Designing a nanobody against a YtkA-like domain-containing protein

The target was a YtkA-like domain-containing protein from Alphaproteobacteria: MELDLSTTRPSSFKKFIVSVNSSLTPIAINKIHSWEIRVKTPDGRPVNDATITIIGGMPMHQHGMPTAPRVTKNLGQGRYLLEGMKFSMTGWWELIVQIDAGSFQDNVTFNLMLR

The starting nanobody, numbered sequentially along its chain, was: QVQLVESGGGLVQAGGSLRLSCAASGITVKLDDMAWYRQDPGKQRALVARINSDGRTDYDDSVKGRFTISRDNAKNTVHLQMNSLKPEDTAVYYCNATVKSEAWYYWGQGTQVTVSS

Computed backbone of the complex, before any changes:
């Protein structure tokens, strides 16, 4: 199985196009940092009223993130500041971004291969 | 520890129906979204249907009108009614539940659905 490591993806039901960008490049293990999440409609319009929930974990190890990341600021133009990111181990991480924008809800999974 | 157990898979002829069930045990907190995914050989799991705690649903276009997701919050179960089955629906189906208060998710072990022509 080949993992898709793209940082911009359509959401599972195609309701959004979602991009993620880490403030820490490369991501170091056990370093708390922030991400920016950008949410657009498929036709490119920013989604400014989303509630975003992050769930992350290692599928092969059945454990989650050592922290509970949260969106702390709506930056406008479909951008959201996610604080509290931290990864405890090298390997494959699965990050599920859940998006609730009122009448439209969807999620998208991003894969990370750390180190 | 939350555990999810699927049942109801099996072999069925095209045009037939199956009802998948998923029971959650070990629940100490609210389950938020519950969902059914499918996995084809060599591919990552793909979302088939999702239902939130308020009963709002979403479906992949390929199953819309044929599959129905439902949940019973009192019993912590989720179901997938699969009607008008096609050979293309053949896959391993997985139950998934998310728990926002834990920032975590749970998967079942999967149940095989095989649709013969």
């Amino acid at each position: 199985m080949e993992l898709d490591l793209s940082t911009t993806r359509p959401s599972s039901f195609k309701k959004f196009i979602v991009s993620v960008n880490s403030s820490l490049t490369p991501i170091a293990i056990n370093k708390i940092h922030s991400w920016e999440i950008r949410v657009k409609t498929p036709d490119g319009r920013p989604v400014n009223d989303a509630t975003i929930t992050i769930i992350g974990g290692m599928p092969m190890h059945q454990h989650g993130m050592p922290t509970a990341p949260r969106v702390t600021k709506n930056l406008g133009q479909g951008r959201y500041l996610l604080e509290g990111m931290k990864f405890s181990m090298t390997g494959w991480w699965e990050l599920i971004v859940q998006i609730d924008a009122g009448s439209f809800q969807d999620n998208v999974t991003f894969n990370l291969m750390l180190r | 520890q939350v555990q999810l157990v699927e049942s109801g898979g099996g072999l069925v002829q095209a045009g037939g129906s199956l009802r998948l069930s998923c029971a959650a045990s070990g629940i100490t907190v609210k389950l938020d979204d519950m969902a059914w995914y499918r996995q084809d050989p060599g591919k990552q799991r793909a979302l088939v249907a999702r239902i939130n705690s308020d009963g709002r649903t979403d479906y992949d276009d390929s199953v819309k009108g044929r599959f129905t997701i439902s949940r019973d919050n009192a019993k912590n179960t989720v179901h997938l009614q699969m009607n008008s089955l096609k050979p293309e629906d053949t896959a391993v189906y997985y139950c998934n539940a998310t728990v926002k208060s834990e920032a975590w998710y749970y998967w079942g072990q999967g149940t095989q659905v095989t649709v013969s022509s």

Every structure and binding outcome here came from prediction, and none was measured.

1. The first mutant changed R to Y at position 56 and Y to W at position 59, both in CDR2. Its predicted binding strength was lower than that of the starting design, which remained the working design. Binder R56 had hydrogen-bonded to the backbone of target G102 and S103 and rested against target Q105, whereas Y56 kept only the Q105 contact. Either residue at position 59 just grazed target F13. The lost hydrogen bonds were a plausible cause, though the substitutions were not separated.

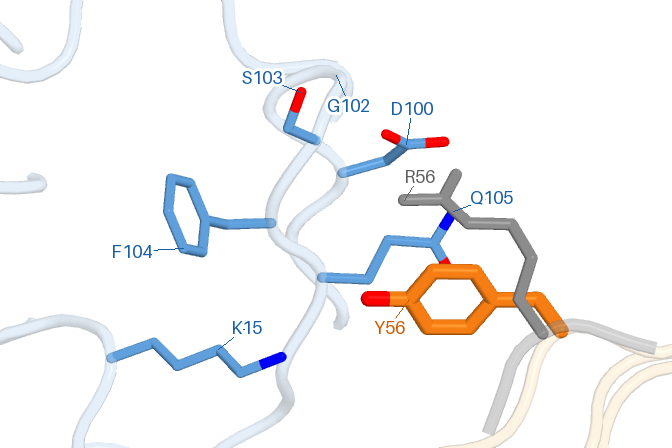
R to Y at binder position 56 near target G102, S103 and Q105, with the old side chain gray, the new one orange and target residues blue. Each close-up shows one of several predicted models, with close polar atoms joined by dashes; a bond that most other predictions lack is treated as absent in the text.

2. With T to I at position 98 in CDR3, predicted binding was about the same as for the working design. Binder T98 had leaned on target I55, and I98 also reached target Q98. Both side chains are compact and branch at the beta carbon, which may explain the easy exchange. T98 stayed.

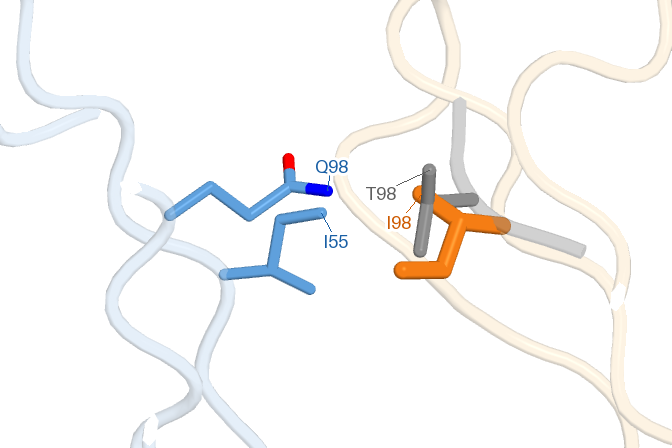
T to I at binder position 98, beside target I55 and Q98.

3. The next mutant, built from the working design, carried T to E at position 98. It was predicted to be much the weaker binder and was set aside. Where T98 had met target I55, there were now no reliable contacts to read, because the complex could not be modelled with confidence. A carboxylate is costly to strip of water and probably suited this hydrophobic neighbor poorly.

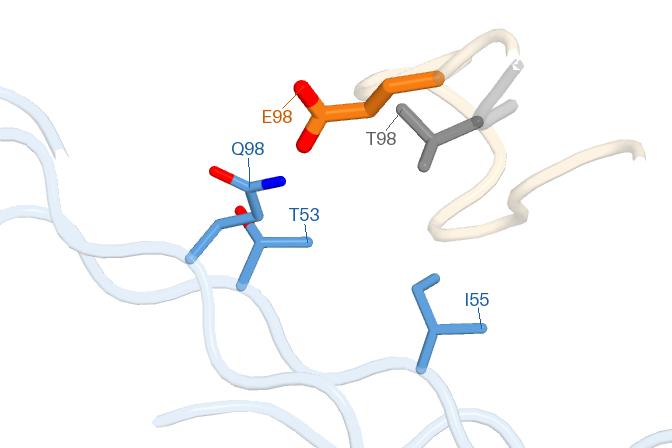
T to E at binder position 98, with target T53, I55 and Q98.

4. In the mutant with A to F at position 103 in CDR3, the modelled interaction was roughly preserved. Binder A103 had only brushed target I54, I55 and G56, while F103 lay against target A68. Binder Y105 gained contact with target G56, but binder K100 left target T53. These shifts may have cancelled out, and A103 was retained.

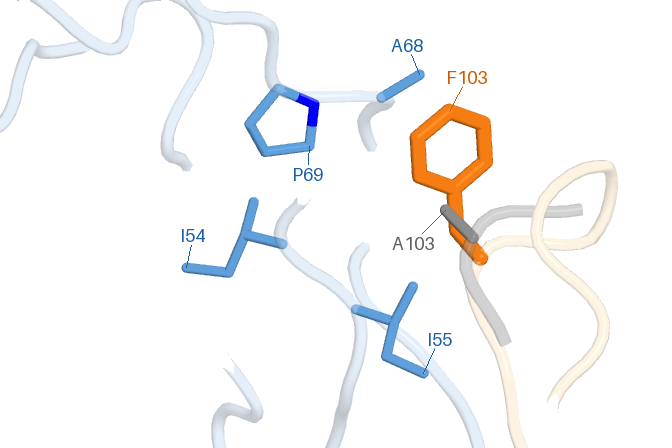
A to F at binder position 103, near target I54, I55, A68 and P69.

5. For D to R at position 58 in CDR2, predicted affinity came out far behind the working design. Binder D58 had sat against target F13 and formed a salt bridge with target K15. The mutant had no dependable docked structure. A long, positive side chain could have crowded F13 and repelled K15, so D58 remained.

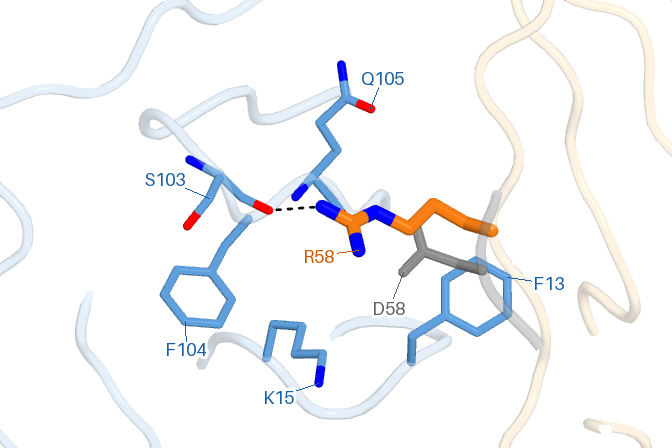
D to R at binder position 58, with target F13, K15 and Q105.

6. A mutant with D to W at position 33 in CDR1 was expected to bind less avidly than the working design and was dropped. Old and new side chains alike made only glancing contact with target Q98, and binder R50 gained a contact with target D106. The large ring found no substantial partner, but the contacts did not explain the decline.

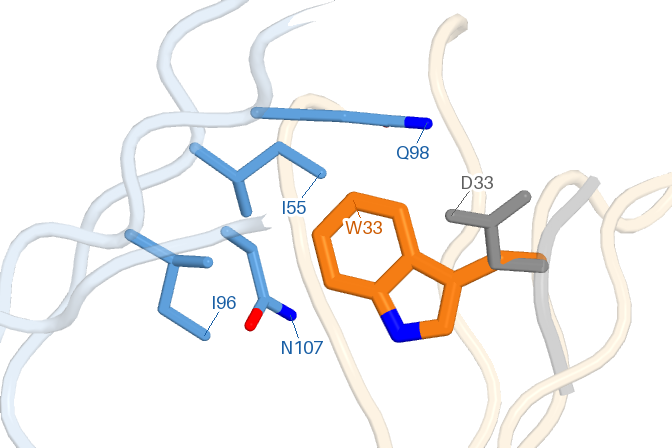
D to W at binder position 33, near target I55, I96, Q98 and N107.

7. With W to F at position 104 in CDR3, computed binding strength rose above that of the working design. Binder W104 had spread across target G56, G57, Q62, H63 and G64. F104 kept to H63 and G64, while binder Y105 now reached target G57. The smaller ring may have let the loop settle more comfortably despite touching less of the target. This mutant became the working design.

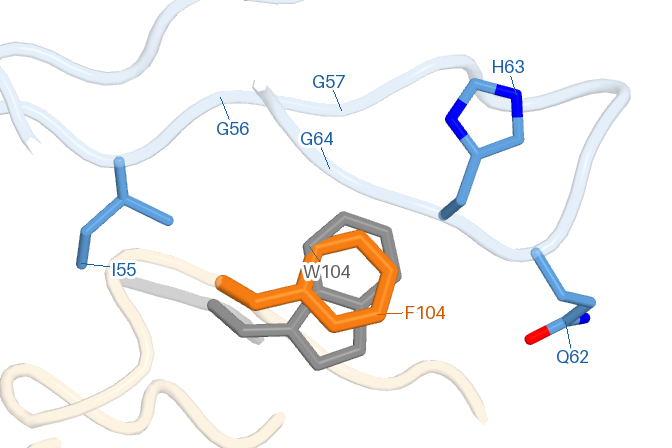
W to F at binder position 104, with target G56, G57, Q62, H63 and G64.

8. Substituting D to L at position 32 in CDR1 left predicted binding about where it was. Neither side chain made lasting contact with the target, so removing the charge probably mattered little. A new contact between framework Q44 and target W92 brought no evident benefit, and the substitution was not kept.

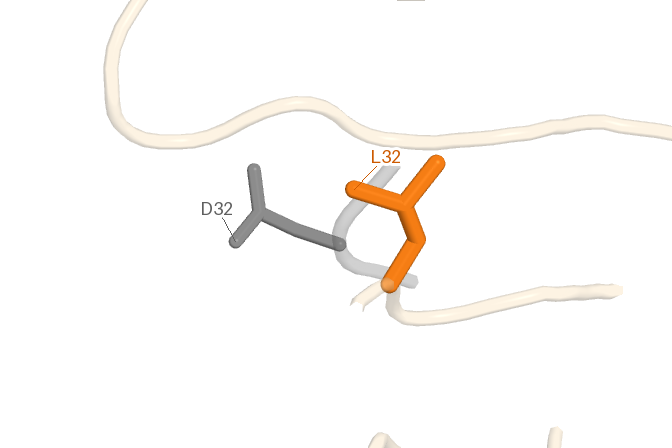
D to L at binder position 32, with no target residue close enough to be drawn.

9. A mutant with A to Y at position 103 was made from the working design. It was the weaker binder in the prediction, and A103 stayed. In the F104 background, binder A103 had shared a backbone-to-backbone hydrogen bond with target G56. Y103 instead lay against target A68, as F103 had. Losing that bond might explain why this ring was costly when the earlier one was neutral, although the added hydroxyl could also have mattered.

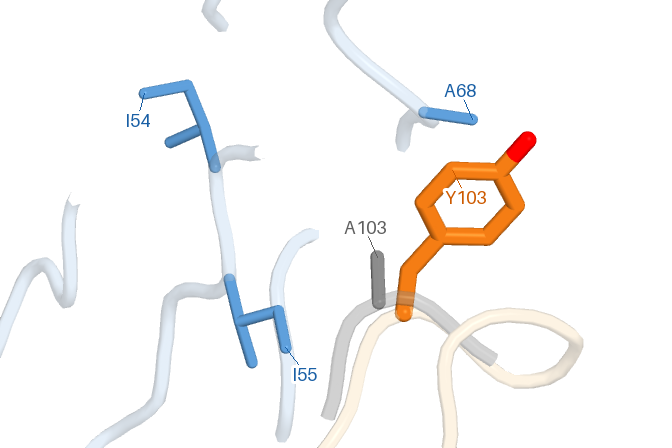
A to Y at binder position 103, near target I54, I55 and A68.

10. In the mutant with Y to H at position 105 in CDR3, the predicted interaction was strengthened. Binder Y105 had touched target I55, G57 and I96 and hydrogen-bonded to target E94. H105 kept only the isoleucine contacts. Meanwhile, binder R45 formed a salt bridge with E94, binder T98 hydrogen-bonded to target Q98, and binder Q44 traded target L3 for W92. The shorter ring may have freed E94 for a charged partner while still covering the hydrophobic patch. H105 joined the working design.

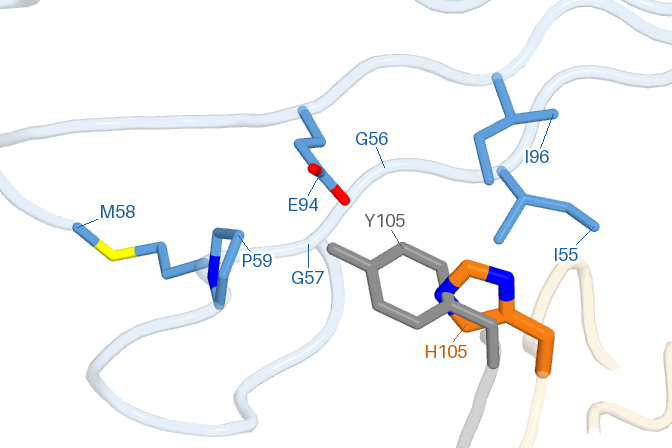
Y to H at binder position 105, with target I55, G57, E94 and I96.

11. The next mutant combined D to S at position 58 with S to K at position 101 in CDR3. Its computed affinity came out ahead, and both substitutions were carried forward. Binder S58 gave up the salt bridge to target K15, stayed against target F13, and both touched and hydrogen-bonded to target Q105. Binder K101 skimmed target R70, where S101 had had no steady partner. Binder Y37 gained a hydrogen bond to target N107, and Q44 regained target L3. On the other hand, binder R50 lost its F13 contact and a hydrogen bond to Q105, binder F104 left target G64, and binder D33 approached the like-charged target D100. The K15 salt bridge thus appeared dispensable, but neither substitution could be credited alone.

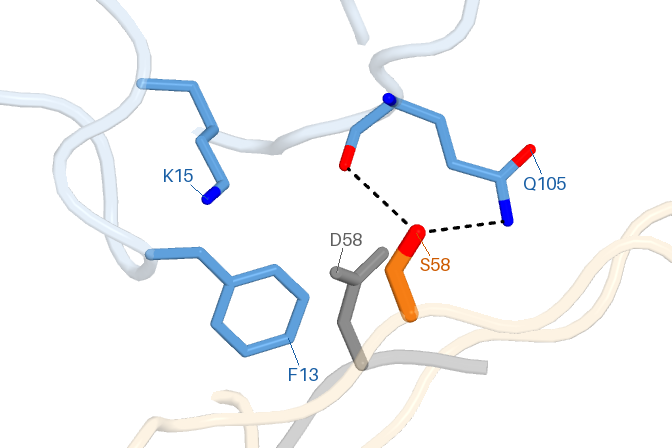
D to S at binder position 58, with target F13, K15 and Q105.

12. The mutant with T to D at position 57 in CDR2 was expected to bind much as the working design did. Both residues scarcely reached target Q105, suggesting that the added charge lay too far toward the edge to matter. T57 was retained.

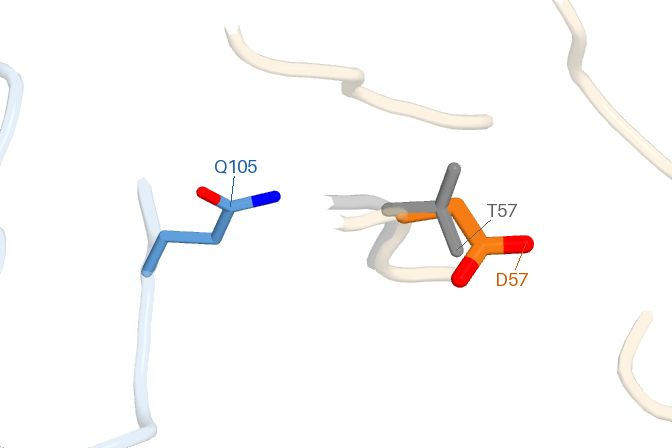
T to D at binder position 57, near target Q105.

13. For R to T at position 50 in CDR2, predicted binding strength was lower than for the working design. Binder R50 had formed a salt bridge with target D100, rested on target Q105 with a backbone hydrogen bond, and hydrogen-bonded to target N107 and the backbone of D106. T50 merely touched Q105, while binder R56 stopped packing against that residue and S58 lost its hydrogen bond to it. Threonine presumably lacked the reach and charge to hold this network together, and R50 stayed.

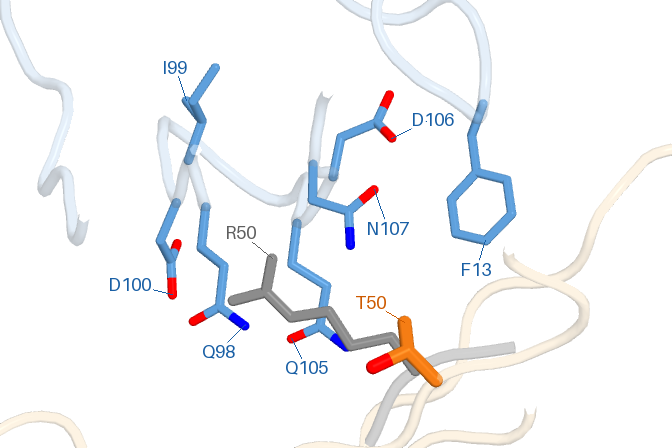
R to T at binder position 50, with target D100, Q105, D106 and N107.

14. With N to Q at position 52 in CDR2, modelled binding was much weaker than for the working design. Binder N52 now only grazed target Q105, although it had hydrogen-bonded there at the start. Q52 pressed against Q105, while binder R56 no longer did, and binder Q44 lost target L3. The extra methylene may have crowded R56, though these modest changes hardly accounted for so large a drop. N52 was kept.

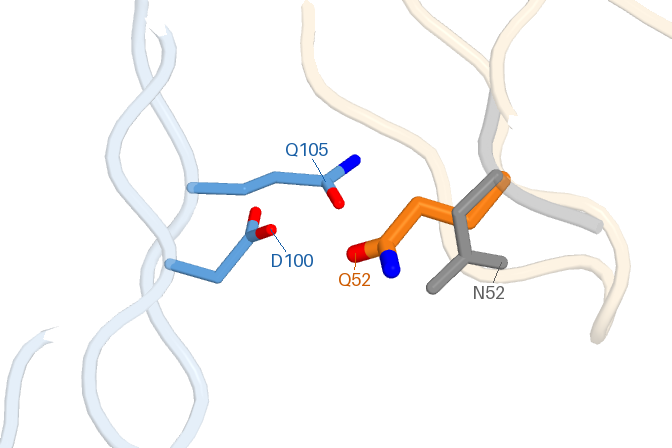
N to Q at binder position 52, near target D100 and Q105.

15. Another mutant of the working design carried T to Y at position 98. It was predicted to be by far the weaker binder and was discarded. Binder Y98 still touched target I55 and Q98 but lacked the hydrogen bond from T98 to Q98, which now bonded to binder D33. Binder R50 lost its backbone hydrogen bond with target Q105, and S58 no longer nestled against that residue. Alongside the results for I and E, this suggested a site suited to compact, uncharged side chains.

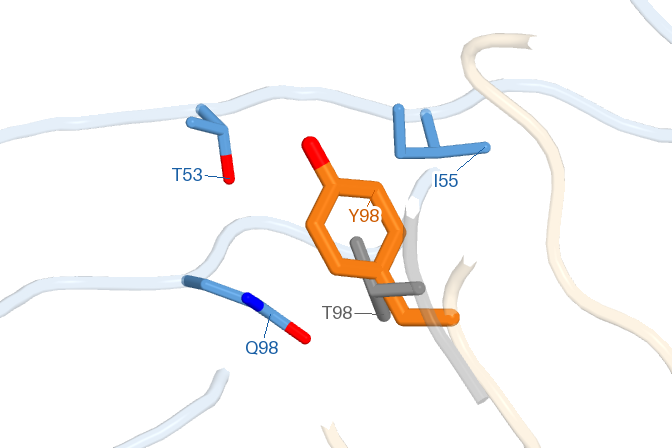
T to Y at binder position 98, with target T53, I55 and Q98.

16. In the mutant combining Y to R at position 59 with K to L at position 100 in CDR3, the computed interaction was essentially preserved. Position 59 remained at the fringe of target F13. Binder K100 had formed a salt bridge with target D100, whereas L100 lay against target T53. Binder F104 gained packing on target H63 and G64, and R50 reached target Q98 but lost its backbone hydrogen bond with Q105. New packing may have offset the lost polar contacts. Neither substitution was adopted.

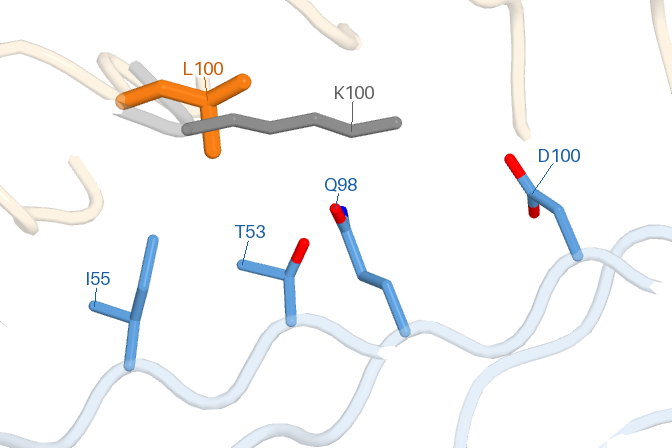
K to L at binder position 100, with target T53, I55, Q98 and D100.

17. Pairing R to Y at position 56 with S to A at position 58 gave a predicted affinity far behind the working design, which stayed unchanged. Binder R56 and S58 had each touched and hydrogen-bonded with target Q105, R56 by a backbone bond, and S58 had also met target F13. The mutant could not be placed reliably on the target. Disturbing both Q105 partners may have unseated CDR2, but their separate effects were unknown.

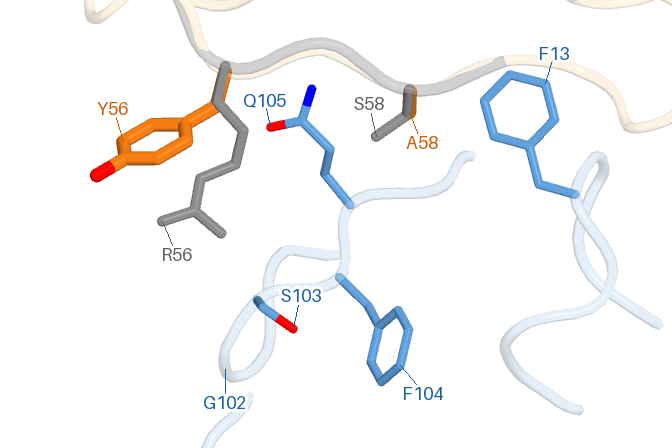
R to Y at binder position 56 and S to A at position 58, laid onto the earlier design's pose near target F13, G102, S103 and Q105.

18. The mutant with K to W at position 101 was expected to bind far less avidly than the working design and was not kept. Binder K101 had only skimmed target R70, and W101 found no stable partner. The losses lay nearby: binder T98 parted from target Q98, and binder K100 lost its salt bridge with target D100. The bulky ring may therefore have changed how CDR3 sat.

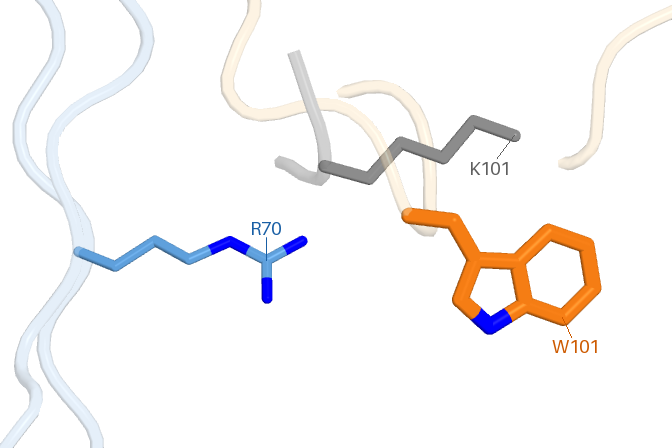
K to W at binder position 101, near target R70.

The best design overall was mutant 11, which carried D to S at position 58, S to K at position 101, W to F at position 104 and Y to H at position 105. It was predicted to bind far better than the starting nanobody, with a confidently modelled interface.

Its sequence was: QVQLVESGGGLVQAGGSLRLSCAASGITVKLDDMAWYRQDPGKQRALVARINSDGRTSYDDSVKGRFTISRDNAKNTVHLQMNSLKPEDTAVYYCNATVKKEAFHYWGQGTQVTVSS

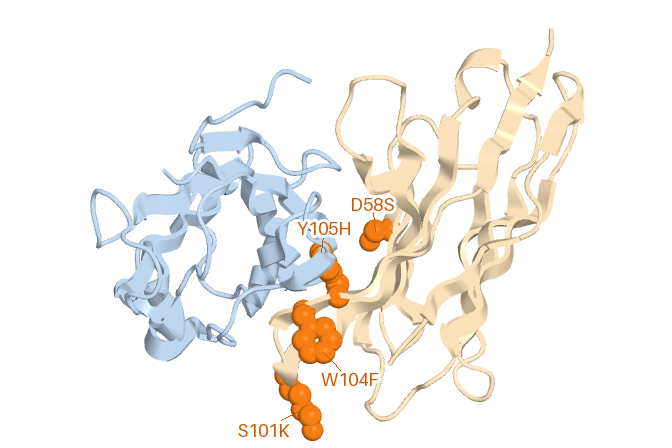
The whole final complex, with the target pale blue, the binder pale orange and side chains that differ from the start as orange spheres.

Against this target, the predictions favored a polar CDR2 gathered around target Q105. Binder position 50 suited a long, positive R that also reached target D100 and N107, and position 52 suited N over the longer Q. R56 and a small, hydrogen-bonding S58 completed the group, although the evidence for each came from paired substitutions.

In CDR3, the predictions favored modest size: compact T or I at position 98 against target I55, A at 103, F over W at 104, and H over Y at 105 against target I55 and I96. Framework residues supported the final model, with binder Q44 and R45 engaging target E94, Y37 bonding to target N107, and L47 lying against target S12 and F13. Positions 32 and 57 tolerated the substitutions tried, as did 59 and 100 when changed together to R and L.

The predictions argued against E or Y at binder position 98, R at 58, T at 50, Y at 103 and W at 33 or 101, and both mutants carrying Y56 fell behind. Added bulk never improved predicted binding on its own, so the favored binder kept its polar network around target Q105 and met the hydrophobic patch with moderately sized side chains.